Side-chain edits in a nanobody modelled against Martelella nitrate reductase

Target, nitrate reductase from Martelella (possibly a single domain): MSHSFINPLAPRGHNIVNAASSIKEWTRAALSLDDSDIVSVNELACHLPGCPPKEAVILVMSGSGSVRKISIHKAIVDVRACDLCAALEVSQP

Starting nanobody: QVQLQESGGGLVQAGGSLRLSCAVSGISLTRIVVYWYRQAPGKQRELVAIITKYGGTYYADSAKGRFTISRDNTKNTVYLQMDNLKPEDTAVYYCNARKYFDTYWGQGTQVTVSS

Folding the sequences together gives this model.
């Protein structure tokens, strides 16, 4: 077992680190971010009745210091690029 | 102020080709990401293709292998080359530019693919 790589046939949730990294890459591309902009991806859990159990929260901090939030009501491992595009359309005033 | 103008739509027979243009004014293509979306009557708007400010590209599954997004930075224009068109490609096609959380839309151009 001398090599490791991600099994492309595995469910998307198999490796949360790779999923979070993918979300960061998609976010940088979708928003035309500069190198000075920071993206963090975190997962929040909700244990209240009727609450979605997982939420992926993307924070975007610009080089000017502003912070914007993108919320996707999925676990990080389940987020797809289309979820990000849809969330960006909803966040427009 | 930023403006987007689509052109190049029209009527074409199945199997044919069209090239759409999105002329951008008020901001350089090197500072924005440009999206092509389409919307057929009675359907939700769907993503077709993306070109990043560095020239990287992404395609929806419905477009892969048939559509090519490109740009000419000197004309500040993004293109969508659509080959092997099918009746299900019939829609209004929109270009959309985004910088950070700011977004700008064109008015759309109609593409109709006859069988």

The site comprised a target helix bearing A29, A30 and L31, the following loop (S32 to D34), a strand surface (V60, S62, S66, R68, I70) and E89 in another loop. The nanobody met it with its binding loops, CDR1 to CDR3, and framework residue Y37. Numbering is sequential along each chain, not by an antibody scheme. All structures and effects on binding were computed from predicted complexes, and none was measured.

Each trial edited the nanobody and was compared with the working design, the best so far. Edited residues are always the binder's, and the residues they touch are the target's.

1. The first edits were T52→S, R98→W and K99→Q. In CDR3, R98 had packed on target L31 and made a backbone hydrogen bond to S32, while K99, like T52 in CDR2, only grazed the target. The predicted effect was strongly negative. No reliable pose emerged, perhaps because a rigid indole could not fit where arginine had.

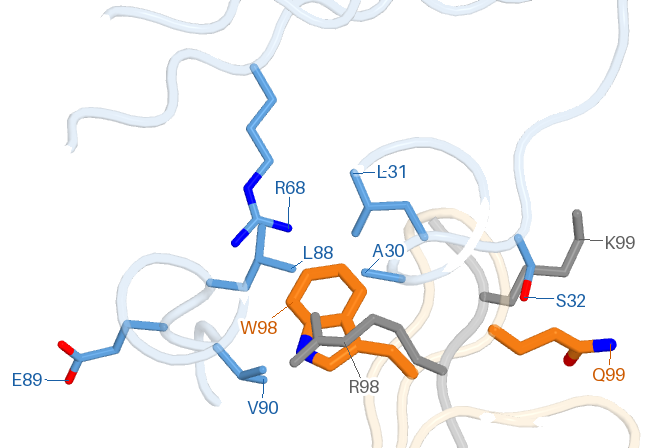
R98→W and K99→Q near target L31, S32 and E89, with old side chains gray, new ones orange and target residues blue. These views use one predicted model apiece and draw its polar contacts as dashes; the discussion ignores those that don't recur across predictions.

2. R98→W was paired with Y58→M, at a CDR2 position lacking steady contact. This was a much poorer predicted binder, with no dependable pose. The repeated tryptophan cast suspicion on position 98 without isolating it.

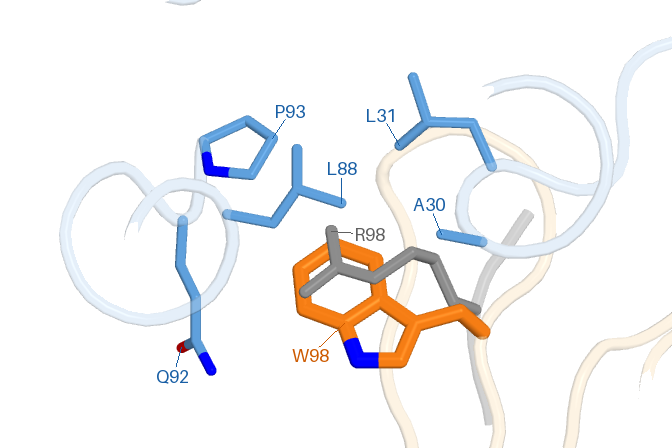
R98→W near target A30, L31 and L88.

3. V33→M and Y35→M altered CDR1, alongside T103→Y at the fringe of CDR3. V33 had made a backbone hydrogen bond to target S32, and Y35 had bonded to the A30 backbone. The predicted effect was sharply negative and the pose uncertain. Methionine cannot replace tyrosine's hydroxyl, and may also have crowded position 33.

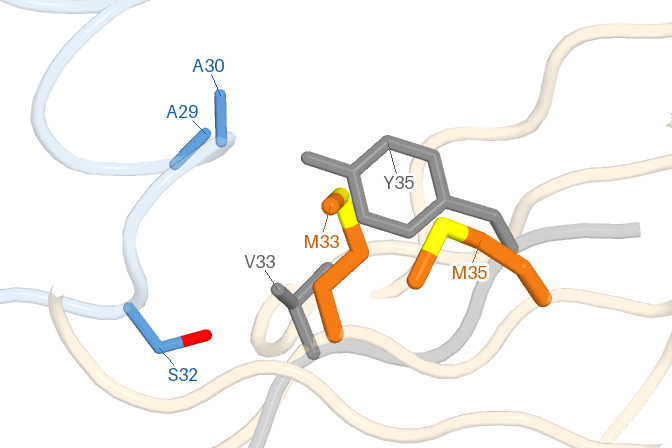
V33→M and Y35→M near target A29, A30 and S32.

4. R31→A and I32→L changed residues that brushed target S32, while Y35→L replaced the partner of A30. A poorer predicted binder resulted, though by less than before. It could not be placed confidently, and the missing hydroxyl was a plausible cause.

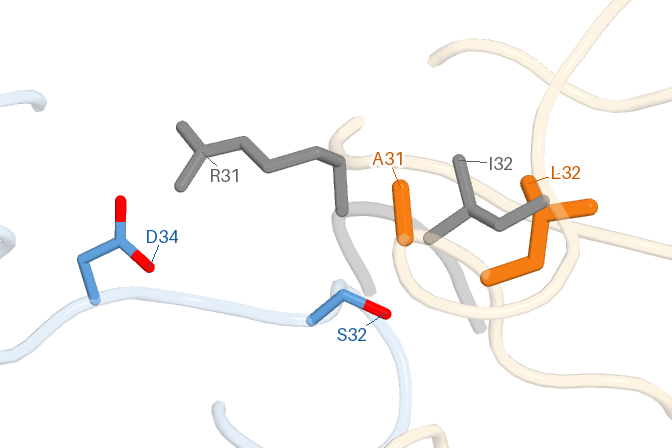
R31→A and I32→L near target S32 and D34.

5. R98→D and F101→E put acids at the positions packing on target L31. F101 had also lain against V60, R68 and I70. The predicted effect was heavily negative, leaving no trustworthy pose. Burying carboxylates against this largely nonpolar patch would probably cost their bound water with little return.

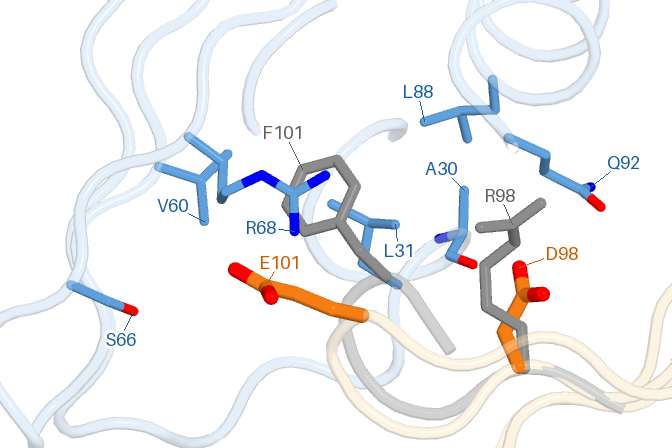
F101→E and R98→D laid onto the earlier pose, near target L31, V60 and R68.

6. Y35→F removed the hydroxyl directed at target A30, and F101→V shrank the residue covering L31, V60, R68 and I70. The variant was a far poorer predicted binder and lacked a settled pose. Both positions stayed hydrophobic, suggesting that greasiness could not substitute for a hydrogen bond or a ring's reach.

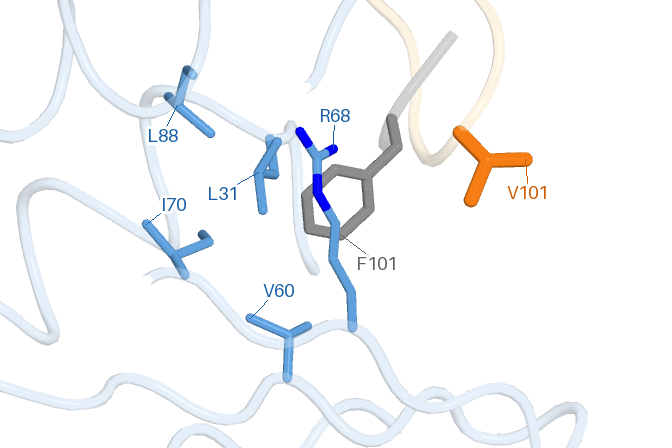
F101→V near target L31, V60, R68 and I70.

7. Y35→F and R98→T, at the contacts with target A30 and L31, accompanied Y100→K. Y100 had paired backbones with L31, packed on L33, V60, S62 and R68, and hydrogen-bonded to S66. The predicted effect was strongly negative. With three contact residues changed and no reliable pose, the loss could not be apportioned.

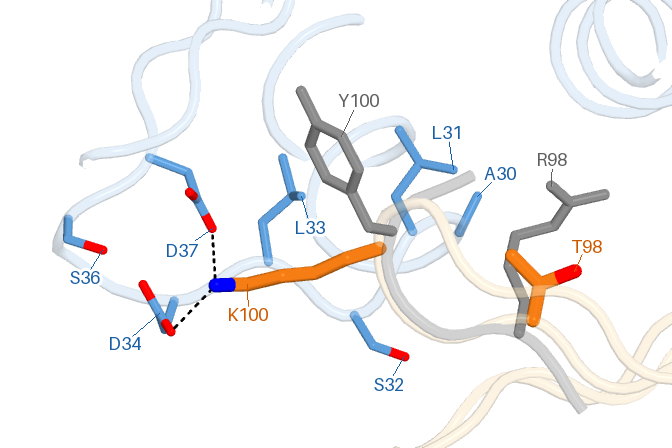
Y100→K and R98→T near target L31, S32, L33 and D34.

8. Y58→F and T103→H changed one residue without steady contact and another that skimmed target Q92. This proved a much poorer predicted binder, with an unresolved pose. The contacts did not explain it.

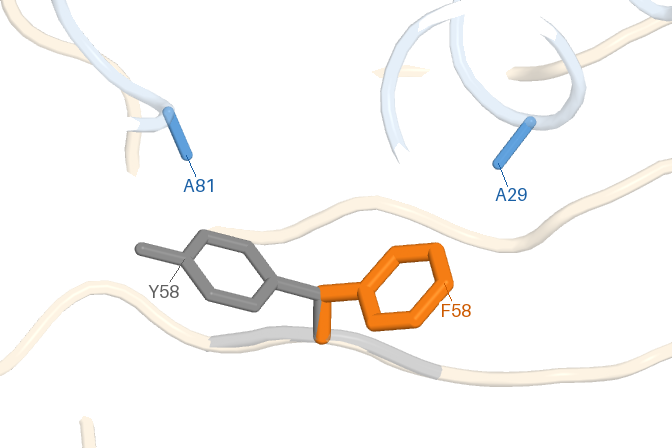
Y58→F laid onto the earlier pose, near target A29 and A81.

9. V33→L enlarged a residue bonded to target S32, while R98→F and F101→M replaced the pair packing on L31. The predicted effect was severely negative, and no convincing pose formed. All three replacements were nonpolar, so shape or the lost arginine charge may have mattered.

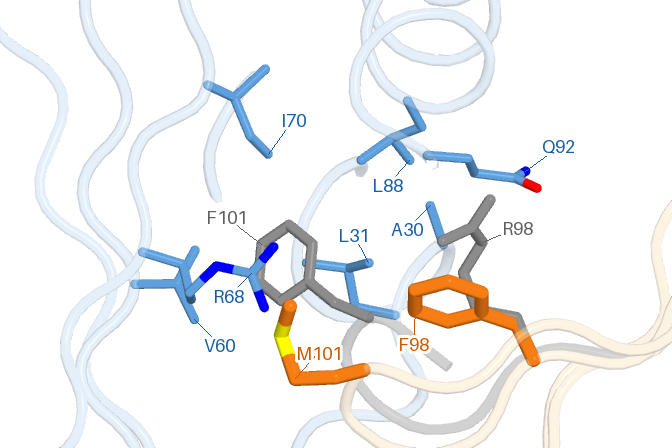
F101→M and R98→F laid onto the earlier pose, near target L31, V60 and I70.

10. K99→L replaced a lysine lightly touching target L31, S32 and D34, and Y100→F removed the hydroxyl near S66. The result was a far poorer predicted binder with no dependable pose. Leucine may have suited the polar loop badly, though the edits were not separated.

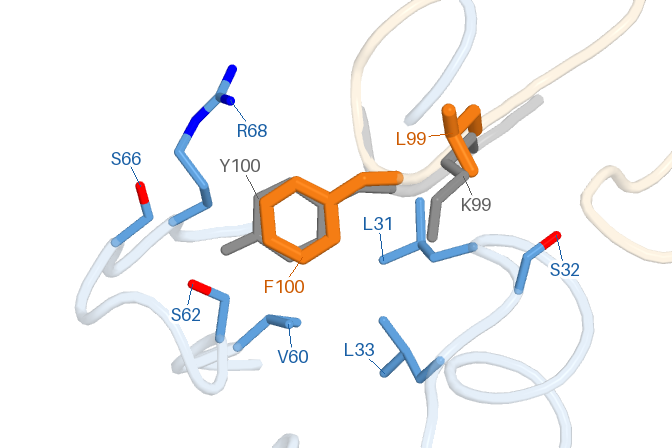
Y100→F and K99→L near target L31, S32, V60 and S66.

11. I32→E, at a marginal contact, joined K53→P and Y100→A. K53 had bonded to the backbone of target S32 and L33 and formed a salt bridge with D34, while Y100 covered the strands. The predicted effect was strongly negative and the pose indeterminate. Proline donates no hydrogen bonds and alanine covers little surface, so either could have contributed.

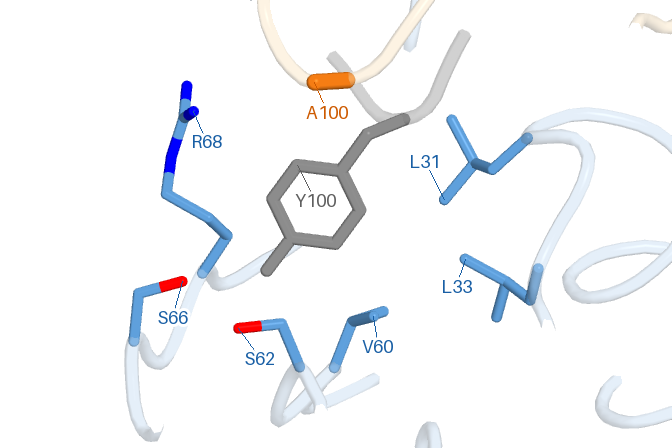
Y100→A laid onto the earlier pose, near target L31, V60, S62 and R68.

12. I32→T, V33→A and T52→M came next. I32 and T52 had only grazed target S32 and A29, respectively, and V33 had its backbone bond to S32. The variant was a better predicted binder and became the working design. M52 packed on target W26, A29 and A30, while A33 kept the bond and packed on A30. Binder K53 lost its salt bridge but gained packing and a backbone bond with A29, and Y58 reached A81. A small residue beside a long, flexible one probably fitted the helix more closely.

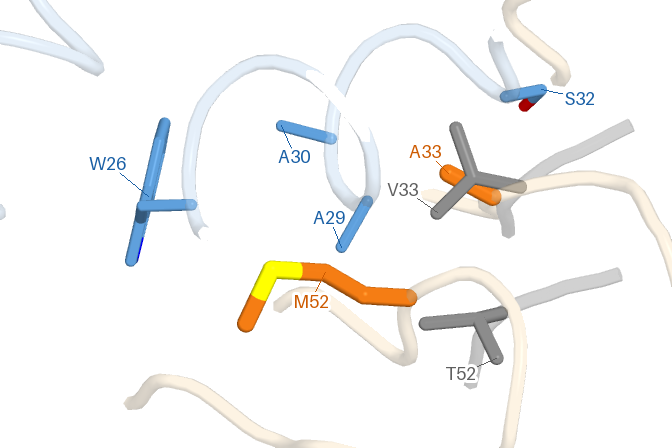
V33→A and T52→M near target W26, A29, A30 and S32.

13. T32→R, at the interface edge, was combined with K53→L and F101→L. K53 had engaged target A29, S32 and L33, and F101 the patch around V60. The predicted effect was steeply negative, with no credible pose. Leucine offers neither lysine's amine nor phenylalanine's flat face, and either loss may have counted.

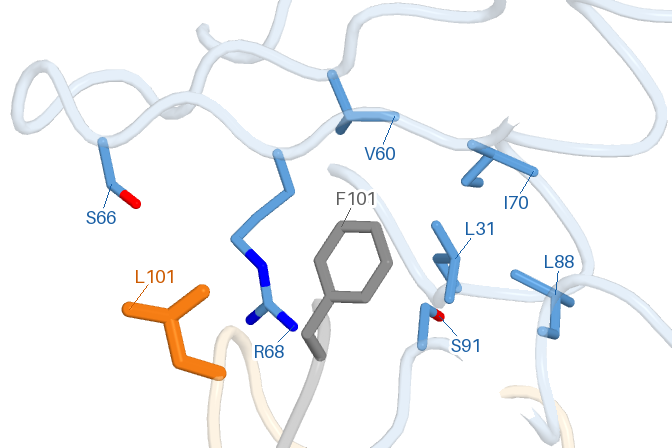
F101→L laid onto the earlier pose, near target L31, V60, R68 and I70.

14. L29→I and Y54→D changed residues without steady contacts, and Y100→F removed a hydroxyl then bonded to target V60 and S66. A better predicted binder emerged, and all three edits were carried forward. F100 retained the backbone bond to L31 and packed on V60, S62, S66 and R68, though no longer on L33. D54 just brushed A29, and I29 made no steady contact. The hydroxyl thus appeared dispensable, pointing to K99→L or the earlier background as the trouble in trial 10.

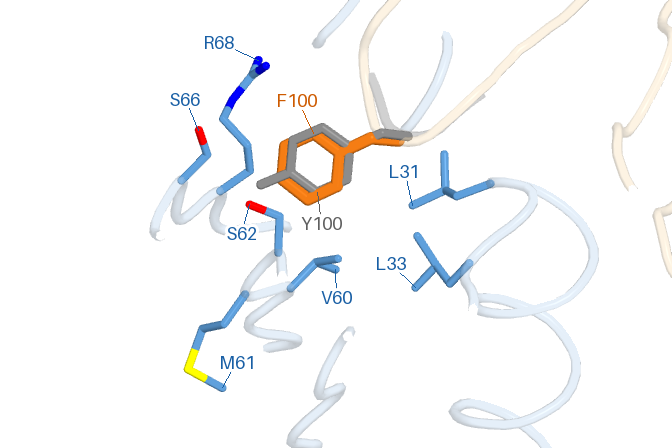
Y100→F near target L31, V60, S62, S66 and R68.

15. Y35→I and F100→M replaced the rings that bonded to target A30 and covered the strands. The predicted effect was strongly negative. No secure pose remained, consistent with a need for the hydroxyl at 35, the ring at 100, or both.

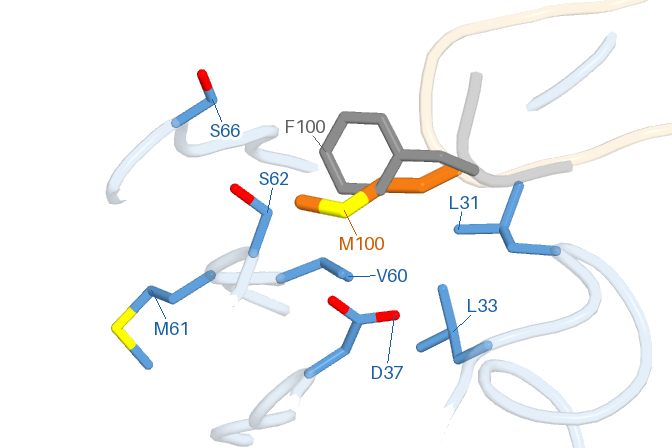
F100→M near target L31, V60, S62 and S66.

16. D54→G and T103→Q altered residues in glancing contact with target A29 and Q92. The predicted effect was positive, and both entered the working design. Neither new residue touched the target steadily, so the contacts left the gain unexplained, although glycine might have eased the CDR2 turn.

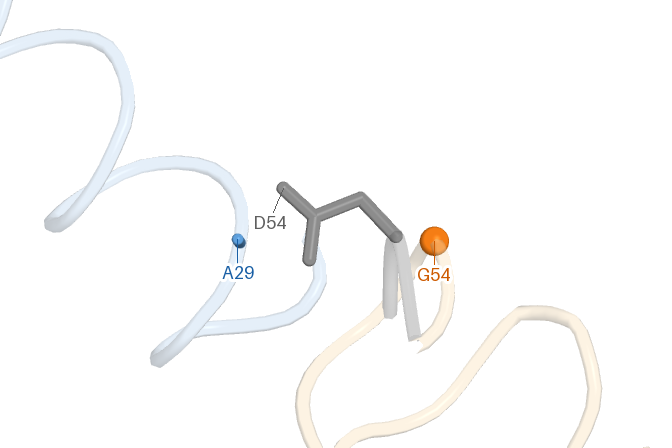
D54→G near target A29.

17. A33→V and M52→T restored the starting residues against the target helix, while F100→G removed the ring from the strands. This was a much poorer predicted binder. G100 kept only its backbone bond to L31, T52 packed on A29 alone, and V33 touched A30, L31 and S32 but lost its bond. Binder R31 gained a bond to S32, whereas K53 left A29 and Y58 left A81. Reduced packing on both helix and strands was the likely cost.

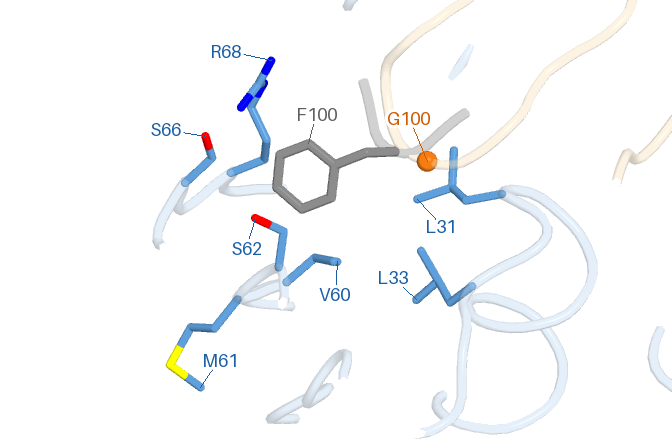
F100→G near target L31, V60, S62, S66 and R68.

18. R31→L changed a residue skimming target S32, Y35→L removed the donor to A30, and F101→K replaced the ring on L31, V60, R68 and I70. The predicted effect was heavily negative and the pose unreliable. Beyond the lost hydrogen bond, lysine may have been unwelcome among nonpolar residues and beside target R68.

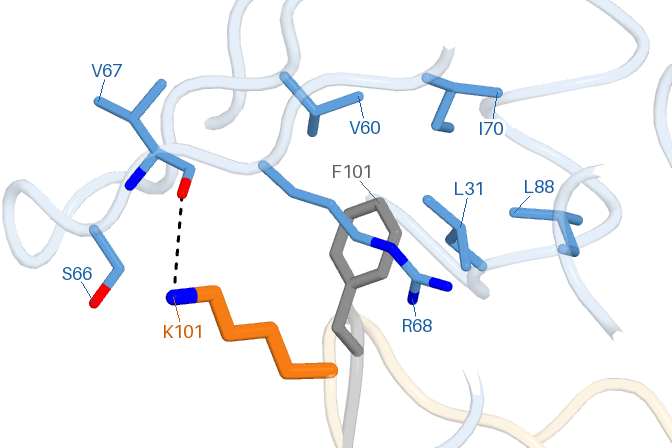
F101→K near target L31, V60, R68 and I70.

19. A33→V enlarged the residue against target A30, and F100→R placed a charge at the strand contact. The variant was a far poorer predicted binder, and its pose shifted. R100 kept the backbone bond but left the strands, packing on L33 and forming salt bridges with target D34 and D37. Despite new contacts from binder R31 and F101, V33 lacked the bond to S32, M52 lost W26 and A30, and Y37 lost its bond to E89. The salt bridges apparently could not repay these losses.

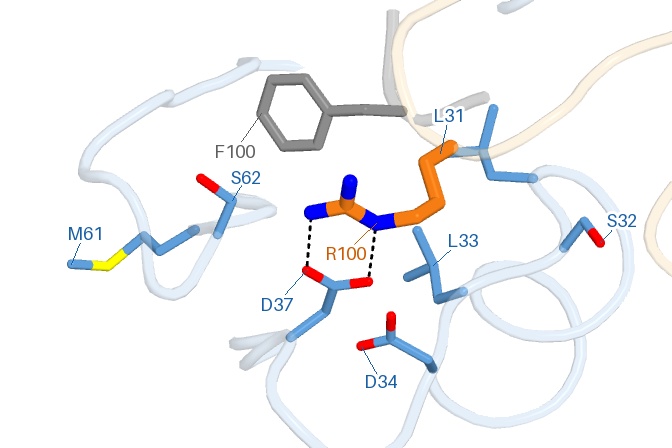
F100→R near target L31, L33, D34 and D37.

The best design came from trial 16 and carried L29→I, I32→T, V33→A, T52→M, Y54→G, Y100→F and T103→Q. It was a far better predicted binder than the start, with a confidently modelled interface.

Final nanobody: QVQLQESGGGLVQAGGSLRLSCAVSGISITRTAVYWYRQAPGKQRELVAIIMKGGGTYYADSAKGRFTISRDNTKNTVYLQMDNLKPEDTAVYYCNARKFFDQYWGQGTQVTVSS

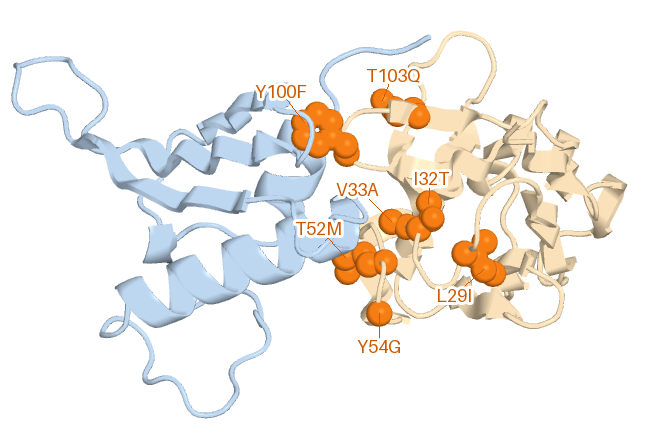
The final complex, with the target pale blue, the binder pale orange and side chains differing from the start as orange spheres.

Because edits always came in groups, the preferences at single positions remain inferences. On the target helix, the predictions favored a small residue at binder position 33 and a long nonpolar one at 52, covering W26, A29 and A30, with Y35 bonding to the A30 backbone. On the strands they favored aromatic rings: F100, whose backbone paired with target L31, and F101, spanning L31, V60, R68 and I70. Binder K53, R98 and K99 supplied hydrogen bonds around the S32 loop. Further support came from binder I50 on W26, L47 on C85, Y58 on A81 and C85, and Y37 on E89.

The predictions disfavored variants with bulk at 33, no hydroxyl at 35, replacements for K53, Y58, R98 or K99, or charged or non-aromatic residues at 100 and 101. Overall, they favored close packing and hydrogen bonds to the target backbone over salt bridges to its acidic loop.